# Substitutions in a nanobody against a YqaI-like protein

The target was a YqaI-like protein from Paenibacillaceae, possibly a single domain of a longer chain. The site considered here spanned several strands and the neighbouring loops and helices.

Target sequence: MSVKIAIVEKKLSGEMKTIHEAIWNDTQISALDHANYLLVDGQEYEMLEGRLNVNSGLLEILVAAVIEDRETNKTEAD

Starting nanobody (VHH): DVQLVESGGGLVQAGGSLRLSCAASGFTSDNYSSYWGRQAPGKGREWVSGIYFPDGRIAYASSVKGRFTISRDNAKNTLYLQMNNLKPEDTALYYCARREKRPGNRFFKEYWGQGTQVTVSS

Co-folded model of the target and the binder:
Amino acid sequence: MSVKIAIVEKKLSGEMKTIHEAIWNDTQISALDHANYLLVDGQEYEMLEGRLNVNSGLLEILVAAVIEDRETNKTEAD
Amino acid sequence: DVQLVESGGGLVQAGGSLRLSCAASGFTSDNYSSYWGRQAPGKGREWVSGIYFPDGRIAYASSVKGRFTISRDNAKNTLYLQMNNLKPEDTALYYCARREKRPGNRFFKEYWGQGTQVTVSS
Repeated sequence: MSVKIAIVEKKLSGEMKTIHEAIWNDTQISALDHANYLLVDGQEYEMLEGRLNVNSGLLEILVAAVIEDRETNKTEAD
Repeated sequence: DVQLVESGGGLVQAGGSLRLSCAASGFTSDNYSSYWGRQAPGKGREWVSGIYFPDGRIAYASSVKGRFTISRDNAKNTLYLQMNNLKPEDTALYYCARREKRPGNRFFKEYWGQGTQVTVSS
């Protein structure tokens, strides 16, 4: 059994942006029950809500970005 | 019943410092992330910094990294933002937010405060 999914980023501004689309099997869907975060292209996201479009079968997973703090000992110009 | 109340804003000259506080009340869950956002006049809301469930990881927007420090005191249920080396472009309404993970649900619920004004003069 497979499900079309979209990961949709809800920006703090209110803007919505699809950042990932895929077809997932049952195992991939079940894995969501064990995750606090989704990784998309190296960025972590908190899951806010799911929306199922019953006409298209698309499952949208709305997420908000987590920006990780990186190495602080590098020197950058202002 | 639940409430987030920001304080500590004000007028400050460029290069100065302020410390913002966000007092939370009415929340009963320990499973939450907290963050600061800001909104400058005529612009959309911008994420500033957060502390994230479950391990307390901290992240900063690139525009404030190295100048701002987020912290929280769980005993006082209060979130802080120490803002150093303030610039005129930091002028905004600063608000705190909380994302709570509900029991038996993979999704977080979001709550916002009303904000505290920070004005940085050049």

Residues are numbered sequentially along each chain, not by an antibody scheme, and every substitution was in the nanobody. All structures and effects on binding were computed rather than measured, so they may be mistaken. The starting design could not be placed reliably on the target.

## D55→G + R106→I

The mutant D55→G + R106→I was predicted to leave the stability of the complex about the same. It removed a negative charge from CDR2 and a positive one from CDR3, but the placement stayed too uncertain to interpret. Neither substitution was kept.

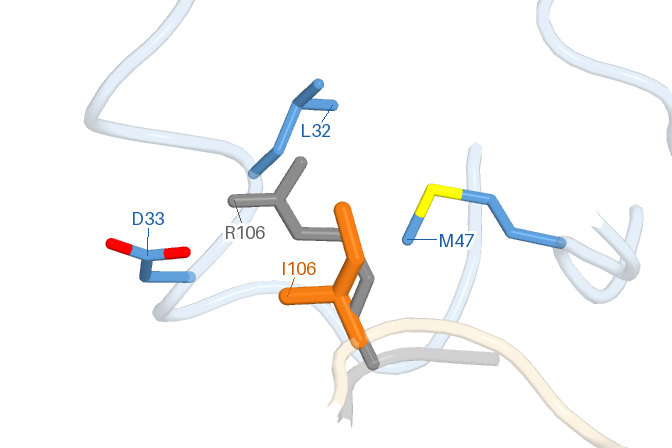
R106→I with target L32, D33 and M47, showing the old side chain in gray, the new one in orange and target residues in blue. Only one of the repeated predictions is pictured each time, with dashes for its possible hydrogen bonds; the discussion ignores those that don't recur across predictions.

## A59→M + F107→N

With A59→M in CDR2 and F107→N in CDR3, the modelled interaction hardly changed. One side chain grew and the other traded its ring for an amide, yet no dependable pose emerged. The starting design remained the best so far.

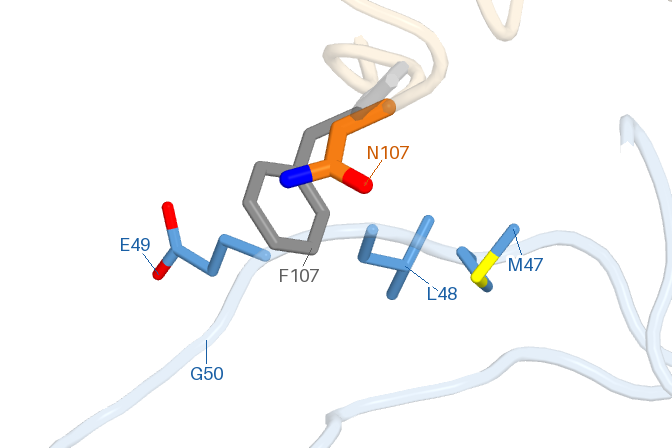
F107→N with target M47, L48, E49 and G50.

## D55→G + K109→R

No real change in affinity was expected from D55→G + K109→R. The CDR3 substitution preserved a positive charge, and the binding geometry was still unresolved. The pair was dropped.

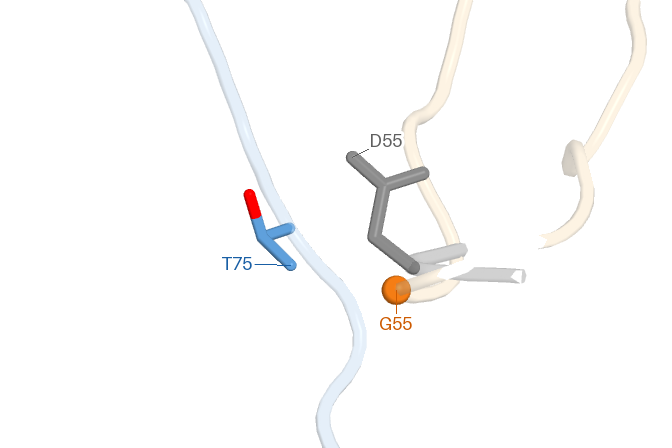
D55→G with target T75.

## R57→K + K101→E

R57→K + K101→E was predicted to destabilize the complex and was discarded. CDR2 kept its charge, while a CDR3 charge was reversed. An added glutamate might suit this acidic target poorly, but there were no reliable contacts to support that reading.

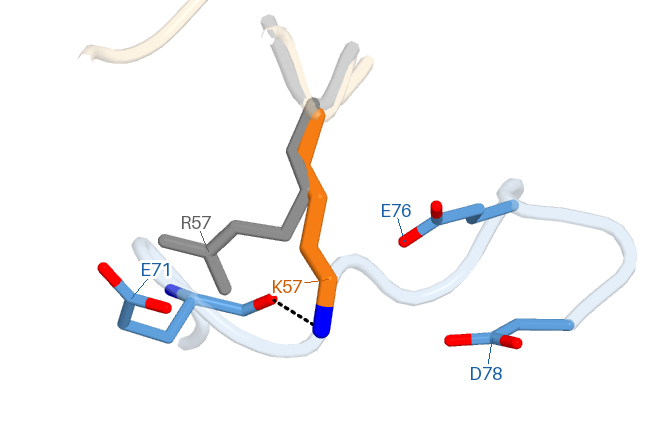
R57→K, with the old binder laid onto the new pose, beside target E71, E76 and D78.

## N105→S

The modelled interaction was about as strong with N105→S as without it. The smaller polar side chain in CDR3 found no consistent partner on the target and was not retained.

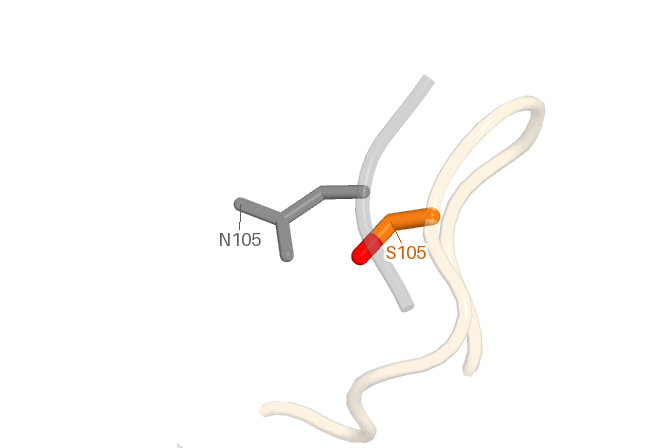
N105→S, with no target residue near enough to draw.

## R57→N + R106→K

Expected affinity stayed level with R57→N + R106→K. N57 had no lasting contact, whereas K106 lay against target L32 and D33 and formed a salt bridge with the latter. A plausible charge pair was thus no guarantee of a predicted gain, and the starting design stayed in place.

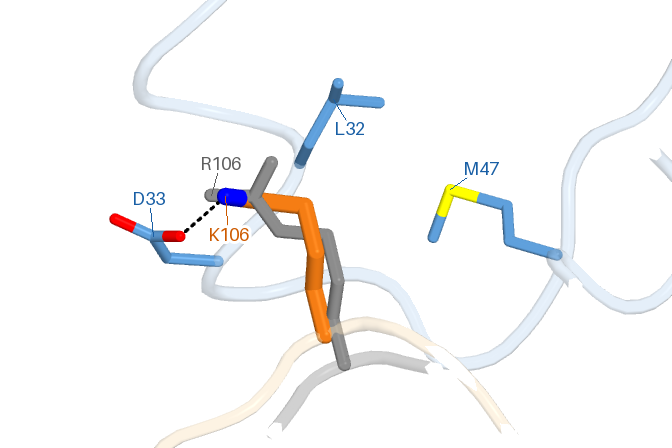
R106→K with target L32, D33 and M47.

## A59→G + R106→P

A59→G + R106→P was predicted to stabilize the complex greatly, and this mutant became the best design so far. Where the placement had been uncertain, P106 now rested on target L32 and M47, while G59 grazed target I67, E68 and D69.

Proline restricts the backbone and may have shaped CDR3 to fit that nonpolar patch. Hydrophobicity alone seemed insufficient, since the mutant carrying I106 had made no headway. Glycine may also have let CDR2 approach the target more closely, but the two contributions could not be separated.

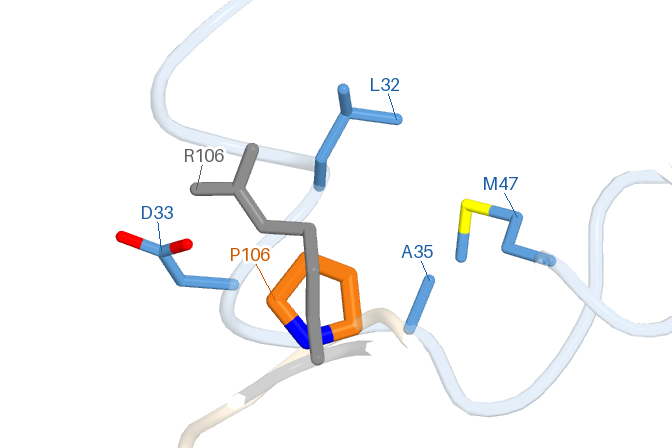
R106→P with target L32, D33, A35 and M47.

## G59→W

The modelled interaction got weaker with G59→W. Glycine had only brushed the target loop, whereas tryptophan pressed on target I67, and the pose shifted. Binder Y35 gained a hydrogen bond to target E46 but lost its packing on target L12, and binder K101 no longer lay against target N36. The large ring probably displaced the nanobody, so that new contacts came at the cost of existing ones. G59 was kept.

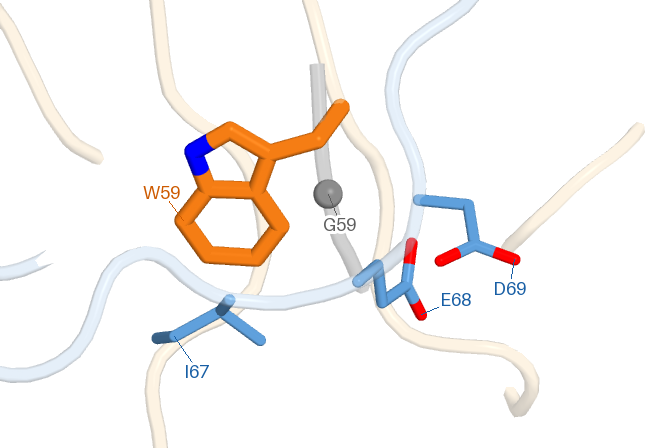
G59→W with target I67, E68 and D69.

## R57→Q + F107→H

R57→Q + F107→H was expected to reduce affinity sharply. R57 had formed salt bridges with target E44 and E68, and F107 had lain along target M47, L48, E49 and G50. Glutamine lacks the charge, and histidine is smaller and more polar than phenylalanine. Either change could explain why the mutant no longer had a reliable pose, and both were rejected.

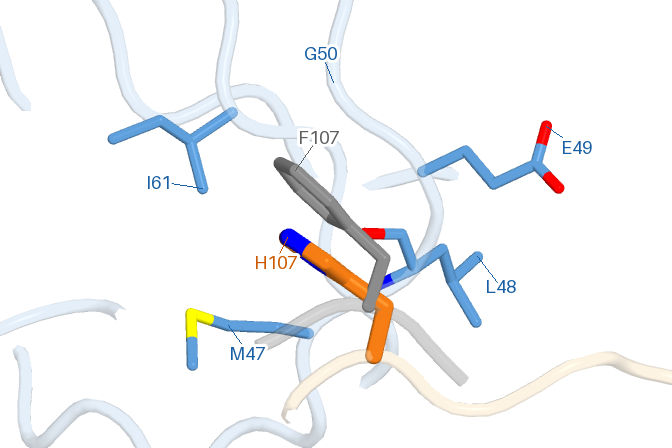
F107→H with target M47, L48, E49, G50 and I61.

## Y35→F

With Y35→F in CDR1, the modelled interaction got stronger. Both rings packed against target L12, so the contacts alone did not explain the gain. Removing the hydroxyl may have spared a polar group from partial burial beside leucine. F35 was carried forward with G59 and P106.

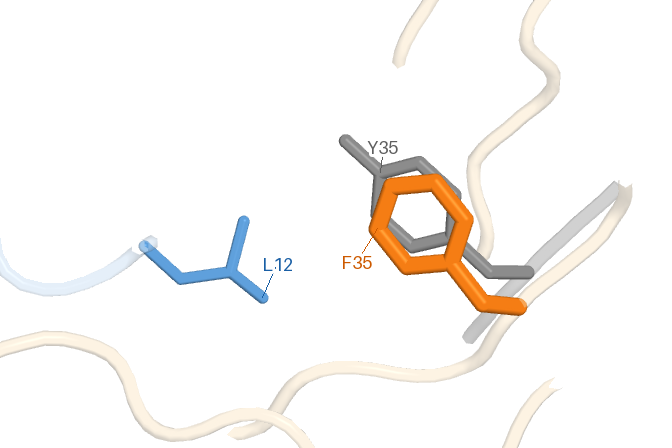
Y35→F with target L12.

## R99→K + E110→W

A large destabilization was predicted for the CDR3 pair R99→K + E110→W. Beforehand, R99 had made a salt bridge with target E46 and E110 had just reached target L48. Afterwards, the nanobody could not be placed with confidence. Lysine may have lacked arginine's reach and hydrogen-bonding geometry, or tryptophan may have been too bulky. Neither was kept.

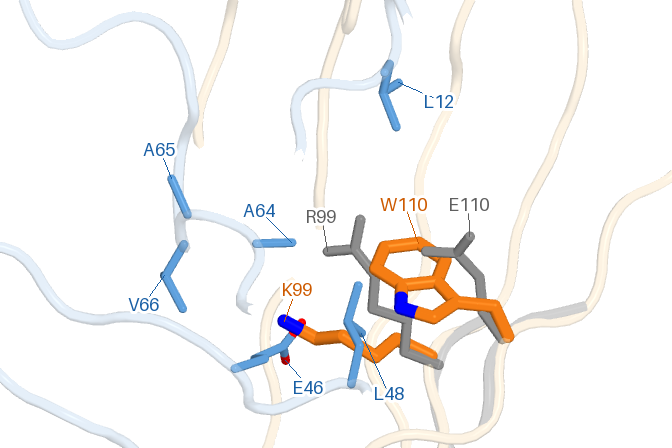
R99→K + E110→W, laid onto the earlier design's pose, with target L12, E46, L48, A64, A65 and V66.

## F35→R + G59→P

F35→R + G59→P made the modelled interaction much weaker. Binder position 35 exchanged packing on target L12 for a salt bridge with target E68. P59 sat more firmly on target I67 than glycine had, and binder R99 gained packing on target E46. These additions apparently could not offset the loss of the aromatic ring, the constraint of proline on CDR2, or both. The mutant was set aside.

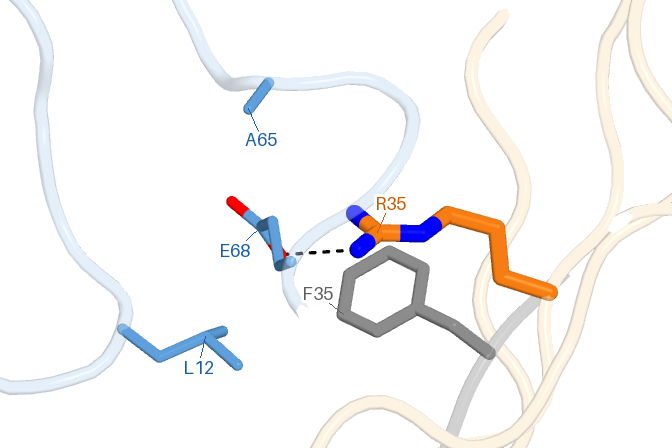
F35→R with target L12, A65 and E68.

## I51→V + F108→M

I51→V + F108→M was expected to enhance affinity and became the best design so far. Neither residue at CDR2 position 51 touched the target consistently. In CDR3, M108 preserved phenylalanine's packing on target E46 and its backbone hydrogen bond with target M47.

The new contacts arose elsewhere. Binder Y52 packed against target E46 and hydrogen-bonded to the backbone of target I67, while binder I58 made a backbone-to-backbone hydrogen bond with target D69. Trimming one or both side chains may have let CDR2 settle closer.

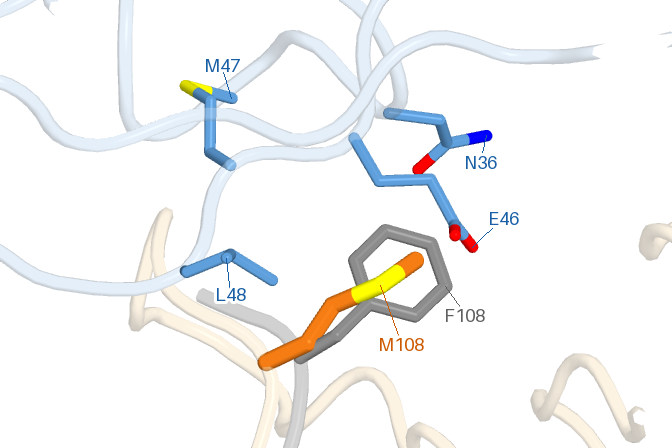
F108→M with target N36, E46, M47 and L48.

## M108→L

M108→L was predicted to stabilize the complex further. Leucine made the same contacts with target E46 and M47, leaving no obvious cause for the gain. Its branched side chain is less flexible than methionine and smaller than phenylalanine, and perhaps fitted the space at less cost. L108 was carried forward.

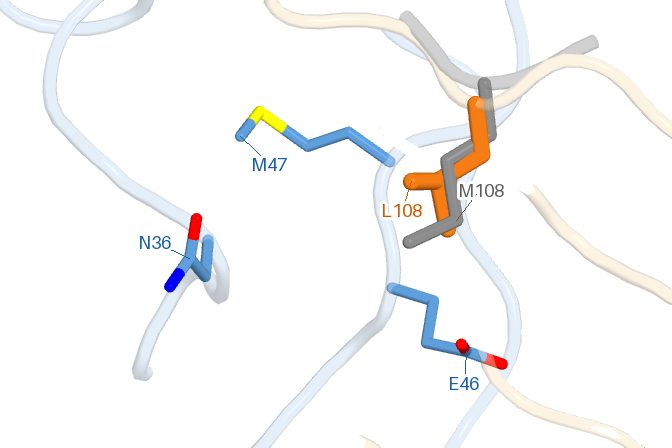
M108→L with target N36, E46 and M47.

## G59→D + L108→D

Affinity was expected to fall steeply with G59→D + L108→D, and the pose became uncertain. G59 had been close to target E68 and D69, and L108 had rested on target E46. Each aspartate therefore put a negative charge near acidic residues, making repulsion a likely cause, possibly compounded by the loss of leucine's packing. Both were discarded.

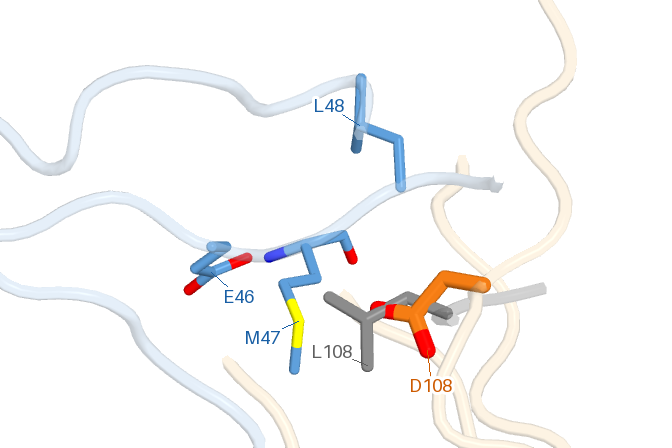
L108→D with target E46, M47 and L48.

## G56→A

G56→A in CDR2 left the modelled interaction essentially unchanged. Glycine had skimmed target N73 and E76, and alanine lightly touched only N73. A methyl group at this edge of the interface seemed to matter little, and G56 stayed.

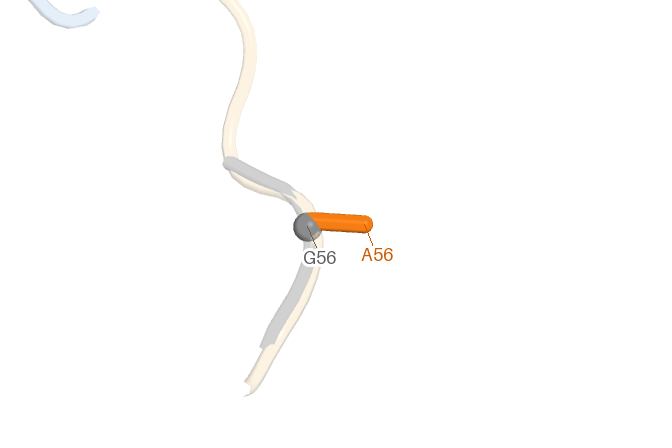
G56→A, with no target residue near enough to draw.

## What the predictions favored at this site

The best design overall carried Y35→F + I51→V + A59→G + R106→P + F108→L. Its modelled interaction was far stronger than that of the starting nanobody, and its interface was predicted with confidence.

Final nanobody: DVQLVESGGGLVQAGGSLRLSCAASGFTSDNYSSFWGRQAPGKGREWVSGVYFPDGRIGYASSVKGRFTISRDNAKNTLYLQMNNLKPEDTALYYCARREKRPGNPFLKEYWGQGTQVTVSS

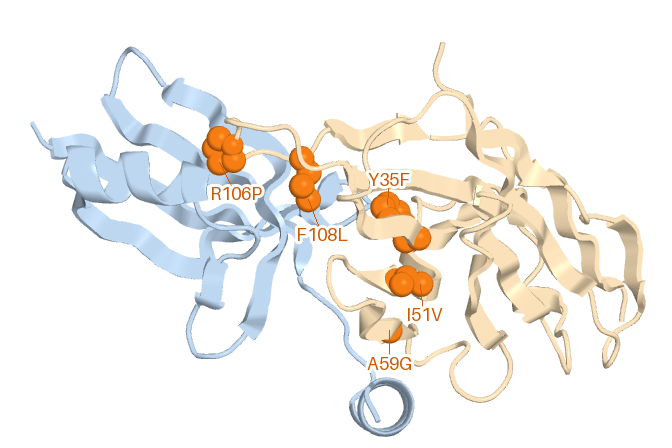
The final complex, with the target in pale blue, the binder in pale orange and side chains that differ from the start as orange spheres.

In CDR3, the predictions favored a nonpolar stretch: proline at 106 against target L32, D33 and M47, phenylalanine at 107 along target M47 to G50, and leucine at 108, whose backbone paired with target M47. A second nonpolar patch centred on target L12, which met binder F35 and framework residues R45, W47 and W112. Phenylalanine was preferred to tyrosine at position 35.

The favored design also answered the target's acidic residues with positive charges. Binder R57 paired with target E44 and E68, binder R99 with target E46, and framework K65 with target D69. In CDR2, glycine at 59 appeared to leave room for Y52 and I58 to hydrogen-bond to the target loop's backbone.

The predictions argued against tryptophan at binder position 59. They also disfavored adding acidic side chains near the target's carboxylates, trading the ring at 35 for a charge, and replacing R57, R99 or F107 once the pose was established, although these warnings came from paired substitutions whose individual effects remained unknown.